A binder for this site on a bacterial cupin has to cover exposed hydrophobic side chains while also suiting the acidic residues, polar side chains and open backbone groups around them. The surface is assembled from helix, strands and loops, so greasy and polar chemistry lie close together.

The target sequence is: MTKEQFSTVFPMGAKNDAYAQYFVGQSYLNMLSLDQVVIGNVTFEPGCRNNWHIHHADKGGGQILLVTGGRGYYQEWGQPARELYAGDVVNIPAEVKHWHGAAPTSWFAHLAIEVPGENTKSEWCEPVDAEEYNKLK

The starting design is a 78-residue minibinder: QPPFNYNASREDQVLLAVAYAQQFFGDDLDELLEFFGIDPEAGLTKDEVFEEVKKQLEKDPELLKEFMEVAQEKLREQ

Computed backbone of the complex, before any changes:
Amino acid sequence: MTKEQFSTVFPMGAKNDAYAQYFVGQSYLNMLSLDQVVIGNVTFEPGCRNNWHIHHADKGGGQILLVTGGRGYYQEWGQPARELYAGDVVNIPAEVKHWHGAAPTSWFAHLAIEVPGENTKSEWCEPVDAEEYNKLK
Amino acid sequence: QPPFNYNASREDQVLLAVAYAQQFFGDDLDELLEFFGIDPEAGLTKDEVFEEVKKQLEKDPELLKEFMEVAQEKLREQ
């Protein structure tokens, strides 16, 4: 499946160069809202995933993923990866080390909703180990 | 129209601002160069322009606030 063949109801946007240092593979980002709550549309090419990371907050915080297309994974540190499909919702708690991204053989897209909180801060950690990632379907 | 109210670290806000800059100015840098006072004849590549934008936003919280207000207005106009 090519970039032109993969689509969802929200625009894919441009290559995600702003955050590229925290991803393996190619992603795309289109900001949808900057007002009441920050919402972006994130699209991942097959094999693309973000690094392990943590959403810090003193109160509230975290992120909600609304999967809109393709097939991907969400994994909390020390837990098995959870396979994701369109329609799935992931509630990512603050202070939990995790990653998410496309399956090795599929495009993947989700909305990212930044949950409001007090003193929120992202901590970007190491890349997801390629050998372990490539064991996923 | 509500003001920008993303309550995150300045580092997170800078990354978001750079993402917005790429979304709206990535195909034509002229307005971006003017806003940040970057010499269009300095021979900078696109990547170098966005790195300079990031550096200015990191150093200047008032510039970051001003730019994010521009971002909010442009998104509301879509």

Every structure and outcome here is a computed prediction, plausible but not checked by measurement.

The binder lays its first helix across the target's Ala18, Tyr19 and Met31. The loop before that helix meets the target's Thr120 and Lys121, and the fourth helix reaches the target's Leu34 and Asp35. Each candidate makes one mutation in the best design so far and is compared with it.

How is binding affected by D12Q?

Negatively, the prediction says. Asp12, in the binder's first helix, rests against the target's Lys121 and Ser122 and hydrogen-bonds to both the side chain and the backbone of Ser122. Glutamine keeps only the bond to the backbone. The short carboxylate probably fits this polar spot better than a longer, neutral amide, and Asp12 stays.

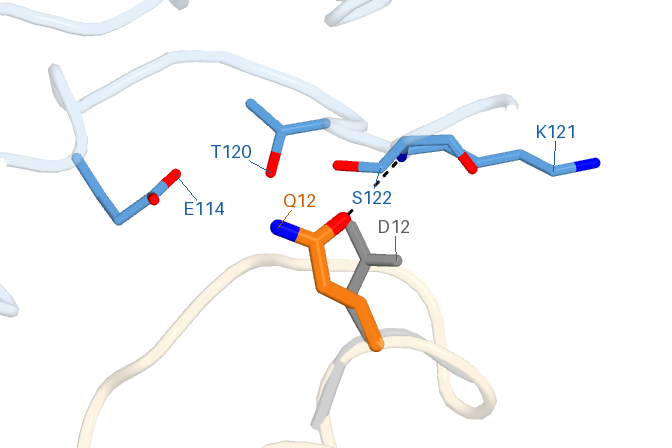
D12Q is shown with the old side chain in gray, the new one in orange, and the target's Glu114, Thr120, Lys121 and Ser122 in blue. These views use one predicted model apiece and draw its polar contacts as dashes; some don't hold up in repeat predictions, and the text doesn't count them.

Does Q23R impair binding to the target?

Yes, predicted binding is greatly impaired. The binder's Gln23, late in the first helix, fits against the target's Asn30 and Met31 and hydrogen-bonds to Asn30 and the backbone of Met31. Arginine still makes those bonds but loses the close packing. This suggests that the fit of the side chain matters as well as its hydrogen bonds, though the added charge may also hurt. Gln23 is kept.

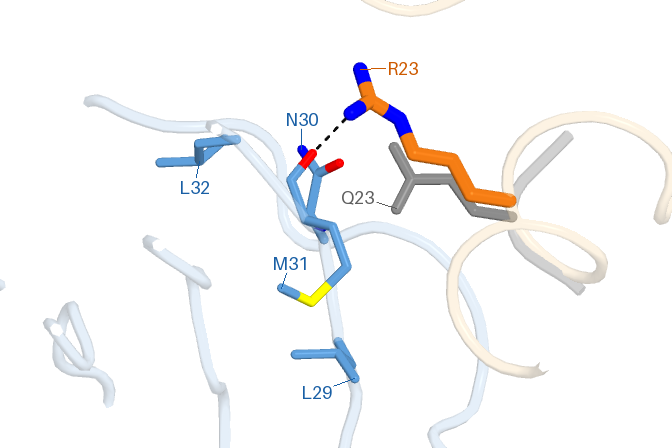
Q23R is shown beside the target's Leu29, Asn30, Met31 and Leu32.

Should I prioritize A21G when choosing which binders to make?

There is no particular reason to, as predicted binding is about the same. Position 21 lies in the binder's first helix, but neither alanine nor glycine holds a contact with the target. Elsewhere, the binder's Leu16 loses touch with the target's Leu34, at no evident cost. Alanine remains.

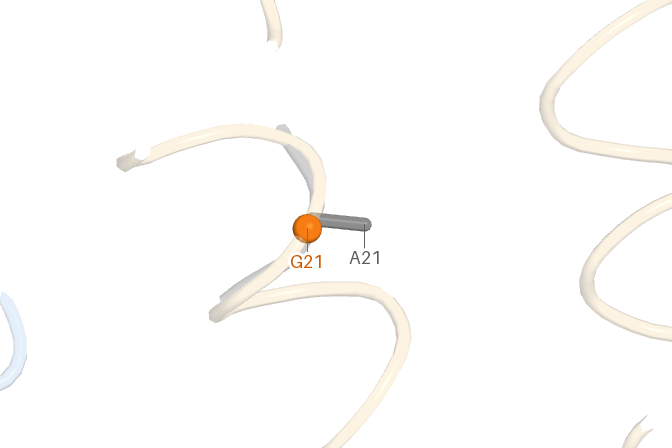
A21G is shown, with no target residue near enough to draw.

Can the A19L candidate out-bind the best design so far?

No, it is predicted to fall far short. The binder's Ala19, in the first helix, only grazes the target's Ala18, Tyr19 and Leu29. Leucine reaches the target's Leu29 and Met31, but other contacts give way: the binder's Asp12 leaves Lys121, and its Leu16 loses both Leu34 and a backbone hydrogen bond to the target's Tyr19. The larger side chain probably props the helix away from its seat, so Ala19 stays.

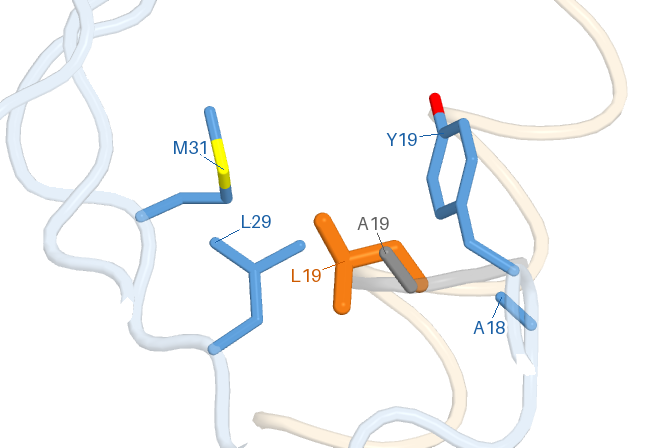
A19L is shown among the target's Ala18, Tyr19, Leu29 and Met31.

Would A8G make a stronger or a weaker candidate for binding the target?

Neither; it seems equivalent in the prediction. Ala8, in the binder's opening loop, merely brushes the target's Thr120, and glycine does the same. The methyl group appears to contribute little, and the mutation is not carried forward.

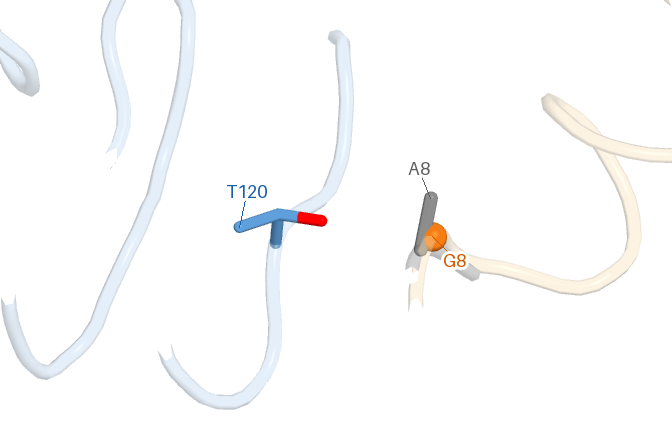
A8G is shown next to the target's Thr120.

What does S9V do to binding?

It lowers predicted binding. Ser9, in the same loop, forms a backbone-to-backbone hydrogen bond with the target's Thr120 and lies against Lys121. Valine only skims these residues and Asn119. The binder's Ala8 picks up contact with Lys121, but its Tyr6 loses the target's Val38, and its Gln72 loses a hydrogen bond to the target's Asp35. Valine branches close to the backbone and may favor a different loop shape, which would explain how a side-chain change breaks a backbone bond. Ser9 is retained.

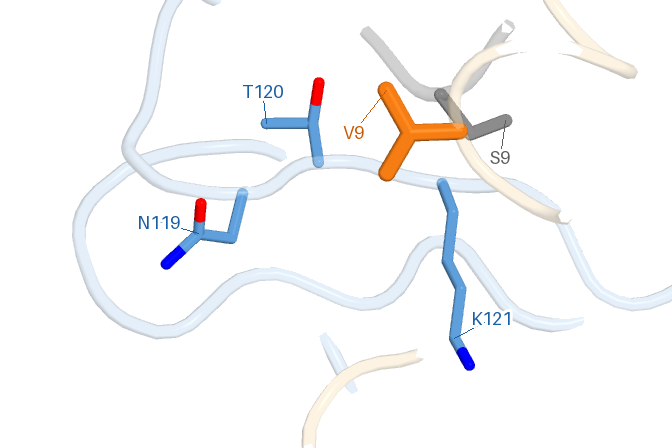
S9V is shown with the target's Asn119, Thr120 and Lys121.

Does Q22I impair binding?

No, it improves predicted binding, and this candidate becomes the best design so far. Gln22, in the binder's first helix, sits against the target's Asp17 and Ala18 and hydrogen-bonds to the backbone of Ala18. Isoleucine keeps the packing without the bond, while the binder's Leu16 slips off the target's Leu34. The contacts alone do not explain the gain. Possibly a hydrophobic cover for Ala18 is worth more than a hydrogen bond that must compete with water.

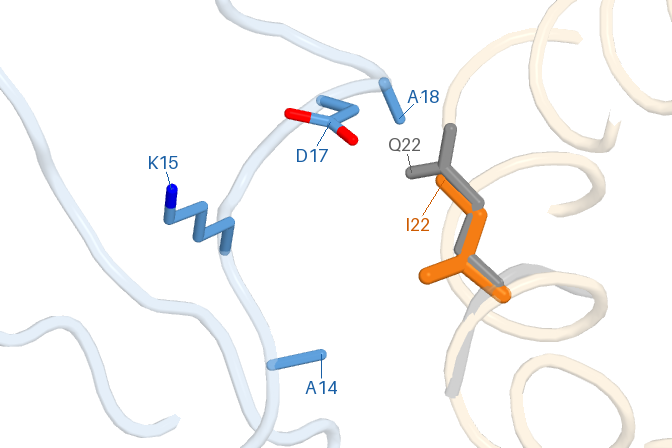
Q22I is shown near the target's Ala14, Lys15, Asp17 and Ala18.

Should I prioritize adding Y20L?

Yes, predicted binding rises, and Y20L joins Q22I in the best design so far. At this first-helix position, tyrosine and leucine both lie against the target's Met31 and Leu34, but the surroundings shift. The binder's Leu16 regains Leu34 and gives up the target's Val38. In the fourth helix, Leu75 reaches Met31 while Met68 leaves Leu34. The smaller, wholly nonpolar leucine may let its neighbors settle more snugly around this hydrophobic patch.

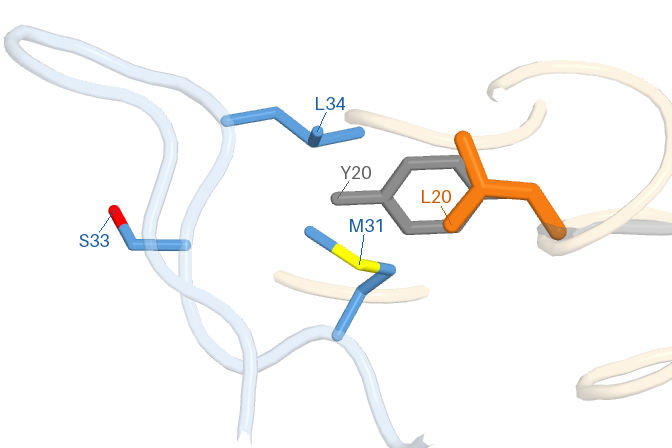
Y20L is shown with the target's Met31, Ser33 and Leu34.

Can the P61I candidate out-bind the best design so far?

No, they are predicted to tie. Position 61 belongs to the binder's fourth helix, and neither proline nor isoleucine makes lasting contact with the target. The added hydrophobic surface has no partner there, and Pro61 stays.

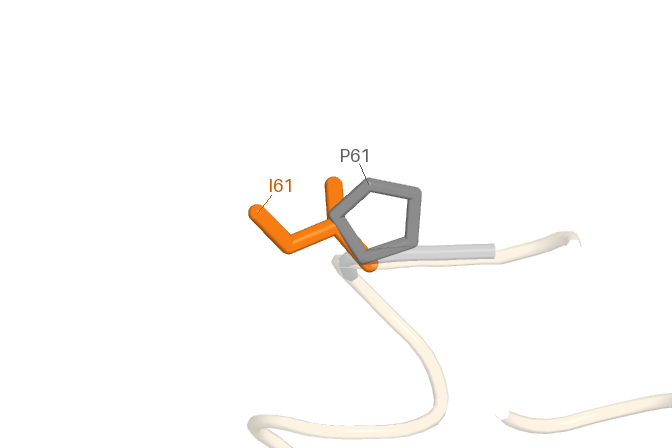
P61I is shown, with no target residue within drawing distance.

Would the Q72R candidate bind more strongly or more weakly?

Neither, as far as the prediction can tell. Gln72, in the binder's fourth helix, touches the target's Leu34 and hydrogen-bonds to Asp35. Arginine keeps the Leu34 contact but loses the bond and forms no salt bridge in its place. Putting a positive charge near an acid does not ensure that they pair. Gln72 remains.

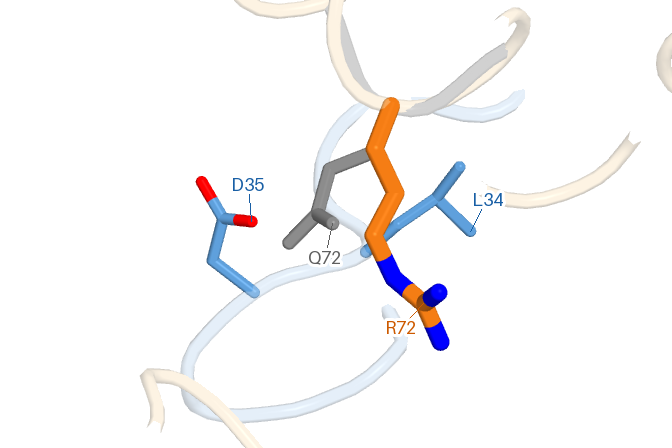
Q72R is shown beside the target's Leu34 and Asp35.

How is binding affected by A19R?

Very negatively, in the prediction. Where the binder's Ala19 makes only glancing contact, arginine presses against the target's Tyr19, Leu29 and Met31 and hydrogen-bonds to the backbone of Leu29. Meanwhile the binder's Ile22 loses the target's Asp17 and Ala18. Leucine and arginine differ sharply in chemistry, yet each gains contacts here at its neighbors' expense, which points to size as the problem. Ala19 is kept.

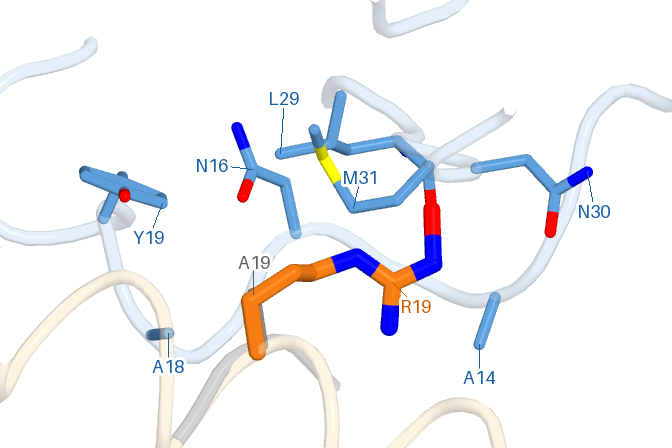
A19R is shown among target residues including Ala18, Tyr19, Leu29 and Met31.

Does V49I impair binding?

No, predicted binding is left essentially intact. Position 49 is in the binder's third helix, where neither valine nor the slightly larger isoleucine engages the target. With nothing gained, the mutation is set aside.

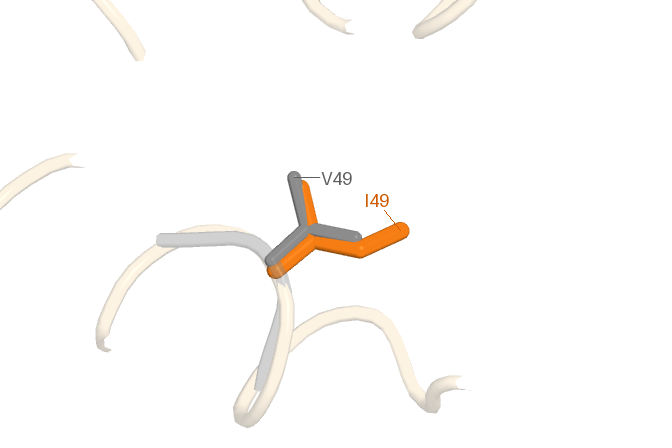
V49I is shown, with no target residue close enough to appear.

Does F24L deserve priority among the binders to make?

Not especially, since predicted binding hardly changes. Although it directly follows Gln23 in the binder's first helix, Phe24 has no stable contact with the target, nor does leucine in its place. Adjacent residues in a helix point in different directions, which probably explains their different sensitivity. Phe24 stays.

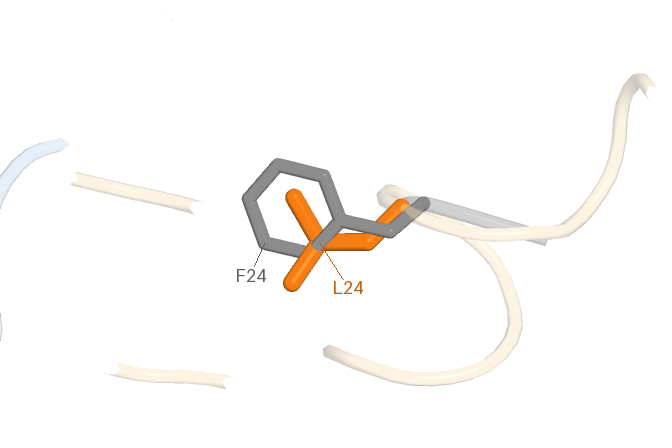
F24L is shown without target residues, none being near enough.

Can the L16I candidate out-bind the best design so far?

No, the computed result is a tie. Leu16, in the binder's first helix, contacts the target's Met31 and Leu34, and its backbone hydrogen-bonds to the target's Tyr19. Isoleucine holds only Met31. The binder's Met68 returns to Leu34, while its Leu75 leaves Met31. Several side chains share this patch and may partly cover for one another. Leu16 is retained.

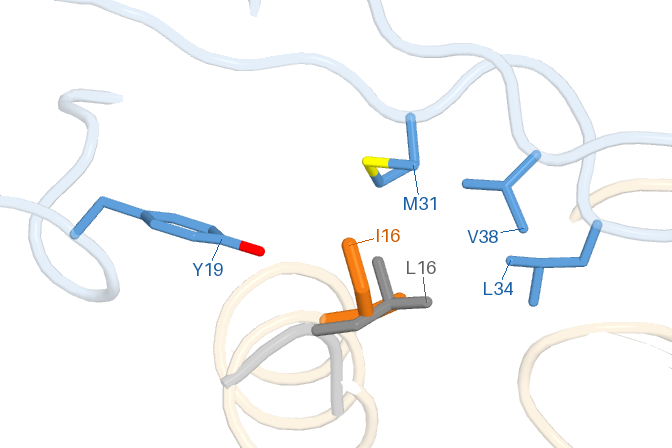
L16I is shown with the target's Tyr19, Met31, Leu34 and Val38.

Would K59E make a stronger or a weaker candidate?

Neither; its modelled binding seems equivalent. The mutation reverses a charge in the binder's third helix, but neither lysine nor glutamate has a steady partner on the target. It is not carried forward.

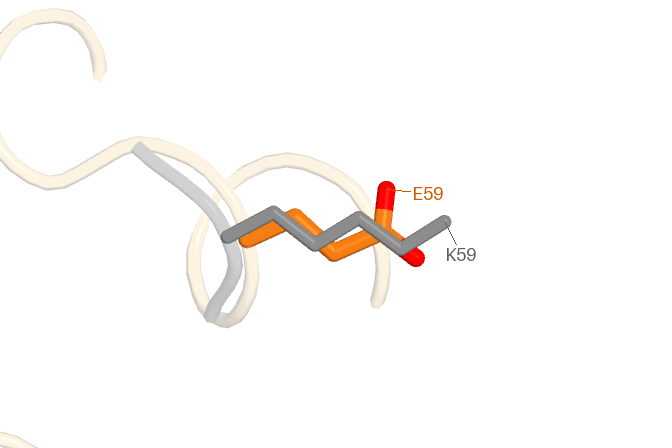
K59E is shown, with the target too distant to draw.

How does binding respond to L16V?

It doesn't, really, according to the prediction. The shorter valine only grazes the target's Tyr19, Met31 and Leu34, giving up the packing and backbone hydrogen bond of the binder's Leu16. The binder's Leu75 also loses Met31. No new contact explains why this costs so little, but together with L16I it suggests that position 16 tolerates different aliphatic side chains. Leu16 stays.

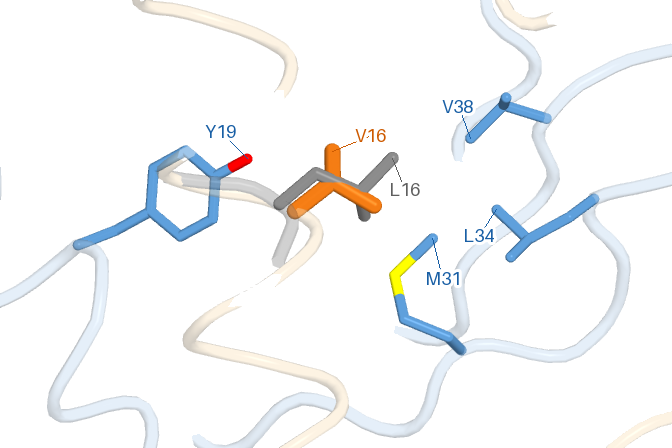
L16V is shown beside the target's Tyr19, Met31, Leu34 and Val38.

Which design comes out best overall?

The one carrying Q22I and Y20L, which is predicted to bind far better than the starting design and has a confidently modelled interface.

Its sequence is: QPPFNYNASREDQVLLAVALAIQFFGDDLDELLEFFGIDPEAGLTKDEVFEEVKKQLEKDPELLKEFMEVAQEKLREQ

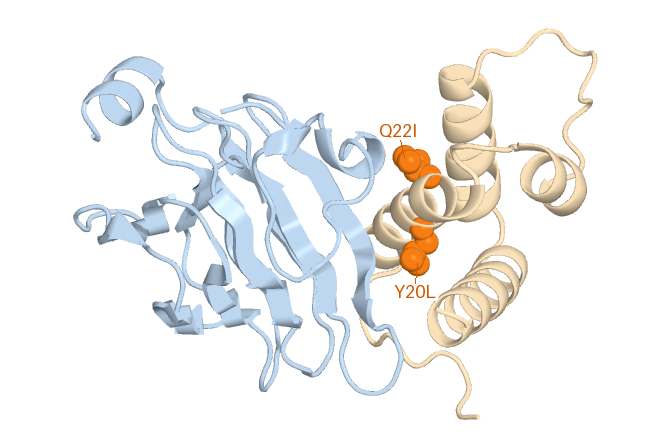
The final complex is shown with the target in pale blue, the binder in pale orange, and the side chains changed by Y20L and Q22I as orange spheres.

What does this target want from a binder?

The predictions favor a closely seated first helix with hydrophobic side chains between polar anchors. On the binder, leucine is preferred to tyrosine at position 20, against the target's Met31 and Leu34, and isoleucine to glutamine at position 22, against the target's Asp17 and Ala18. Position 19 does best kept small, as alanine, while position 16 accepts leucine, isoleucine or valine.

The favored anchors are the binder's Asp12, bonded to the target's Ser122, and its Gln23, fitted to Asn30 and Met31, with Ser9 in the preceding loop pairing with the backbone of the target's Thr120. From the fourth helix, Leu75 adds hydrophobic cover and Arg76 forms a salt bridge with the target's Asp35, though neither is tested by mutation.

The predictions argue most strongly against bulk at binder position 19 and arginine at 23, and also against glutamine at 12 and valine at 9. The mutations tried away from the interface make little difference, and a new contact appears to be a poor trade when it displaces those around it.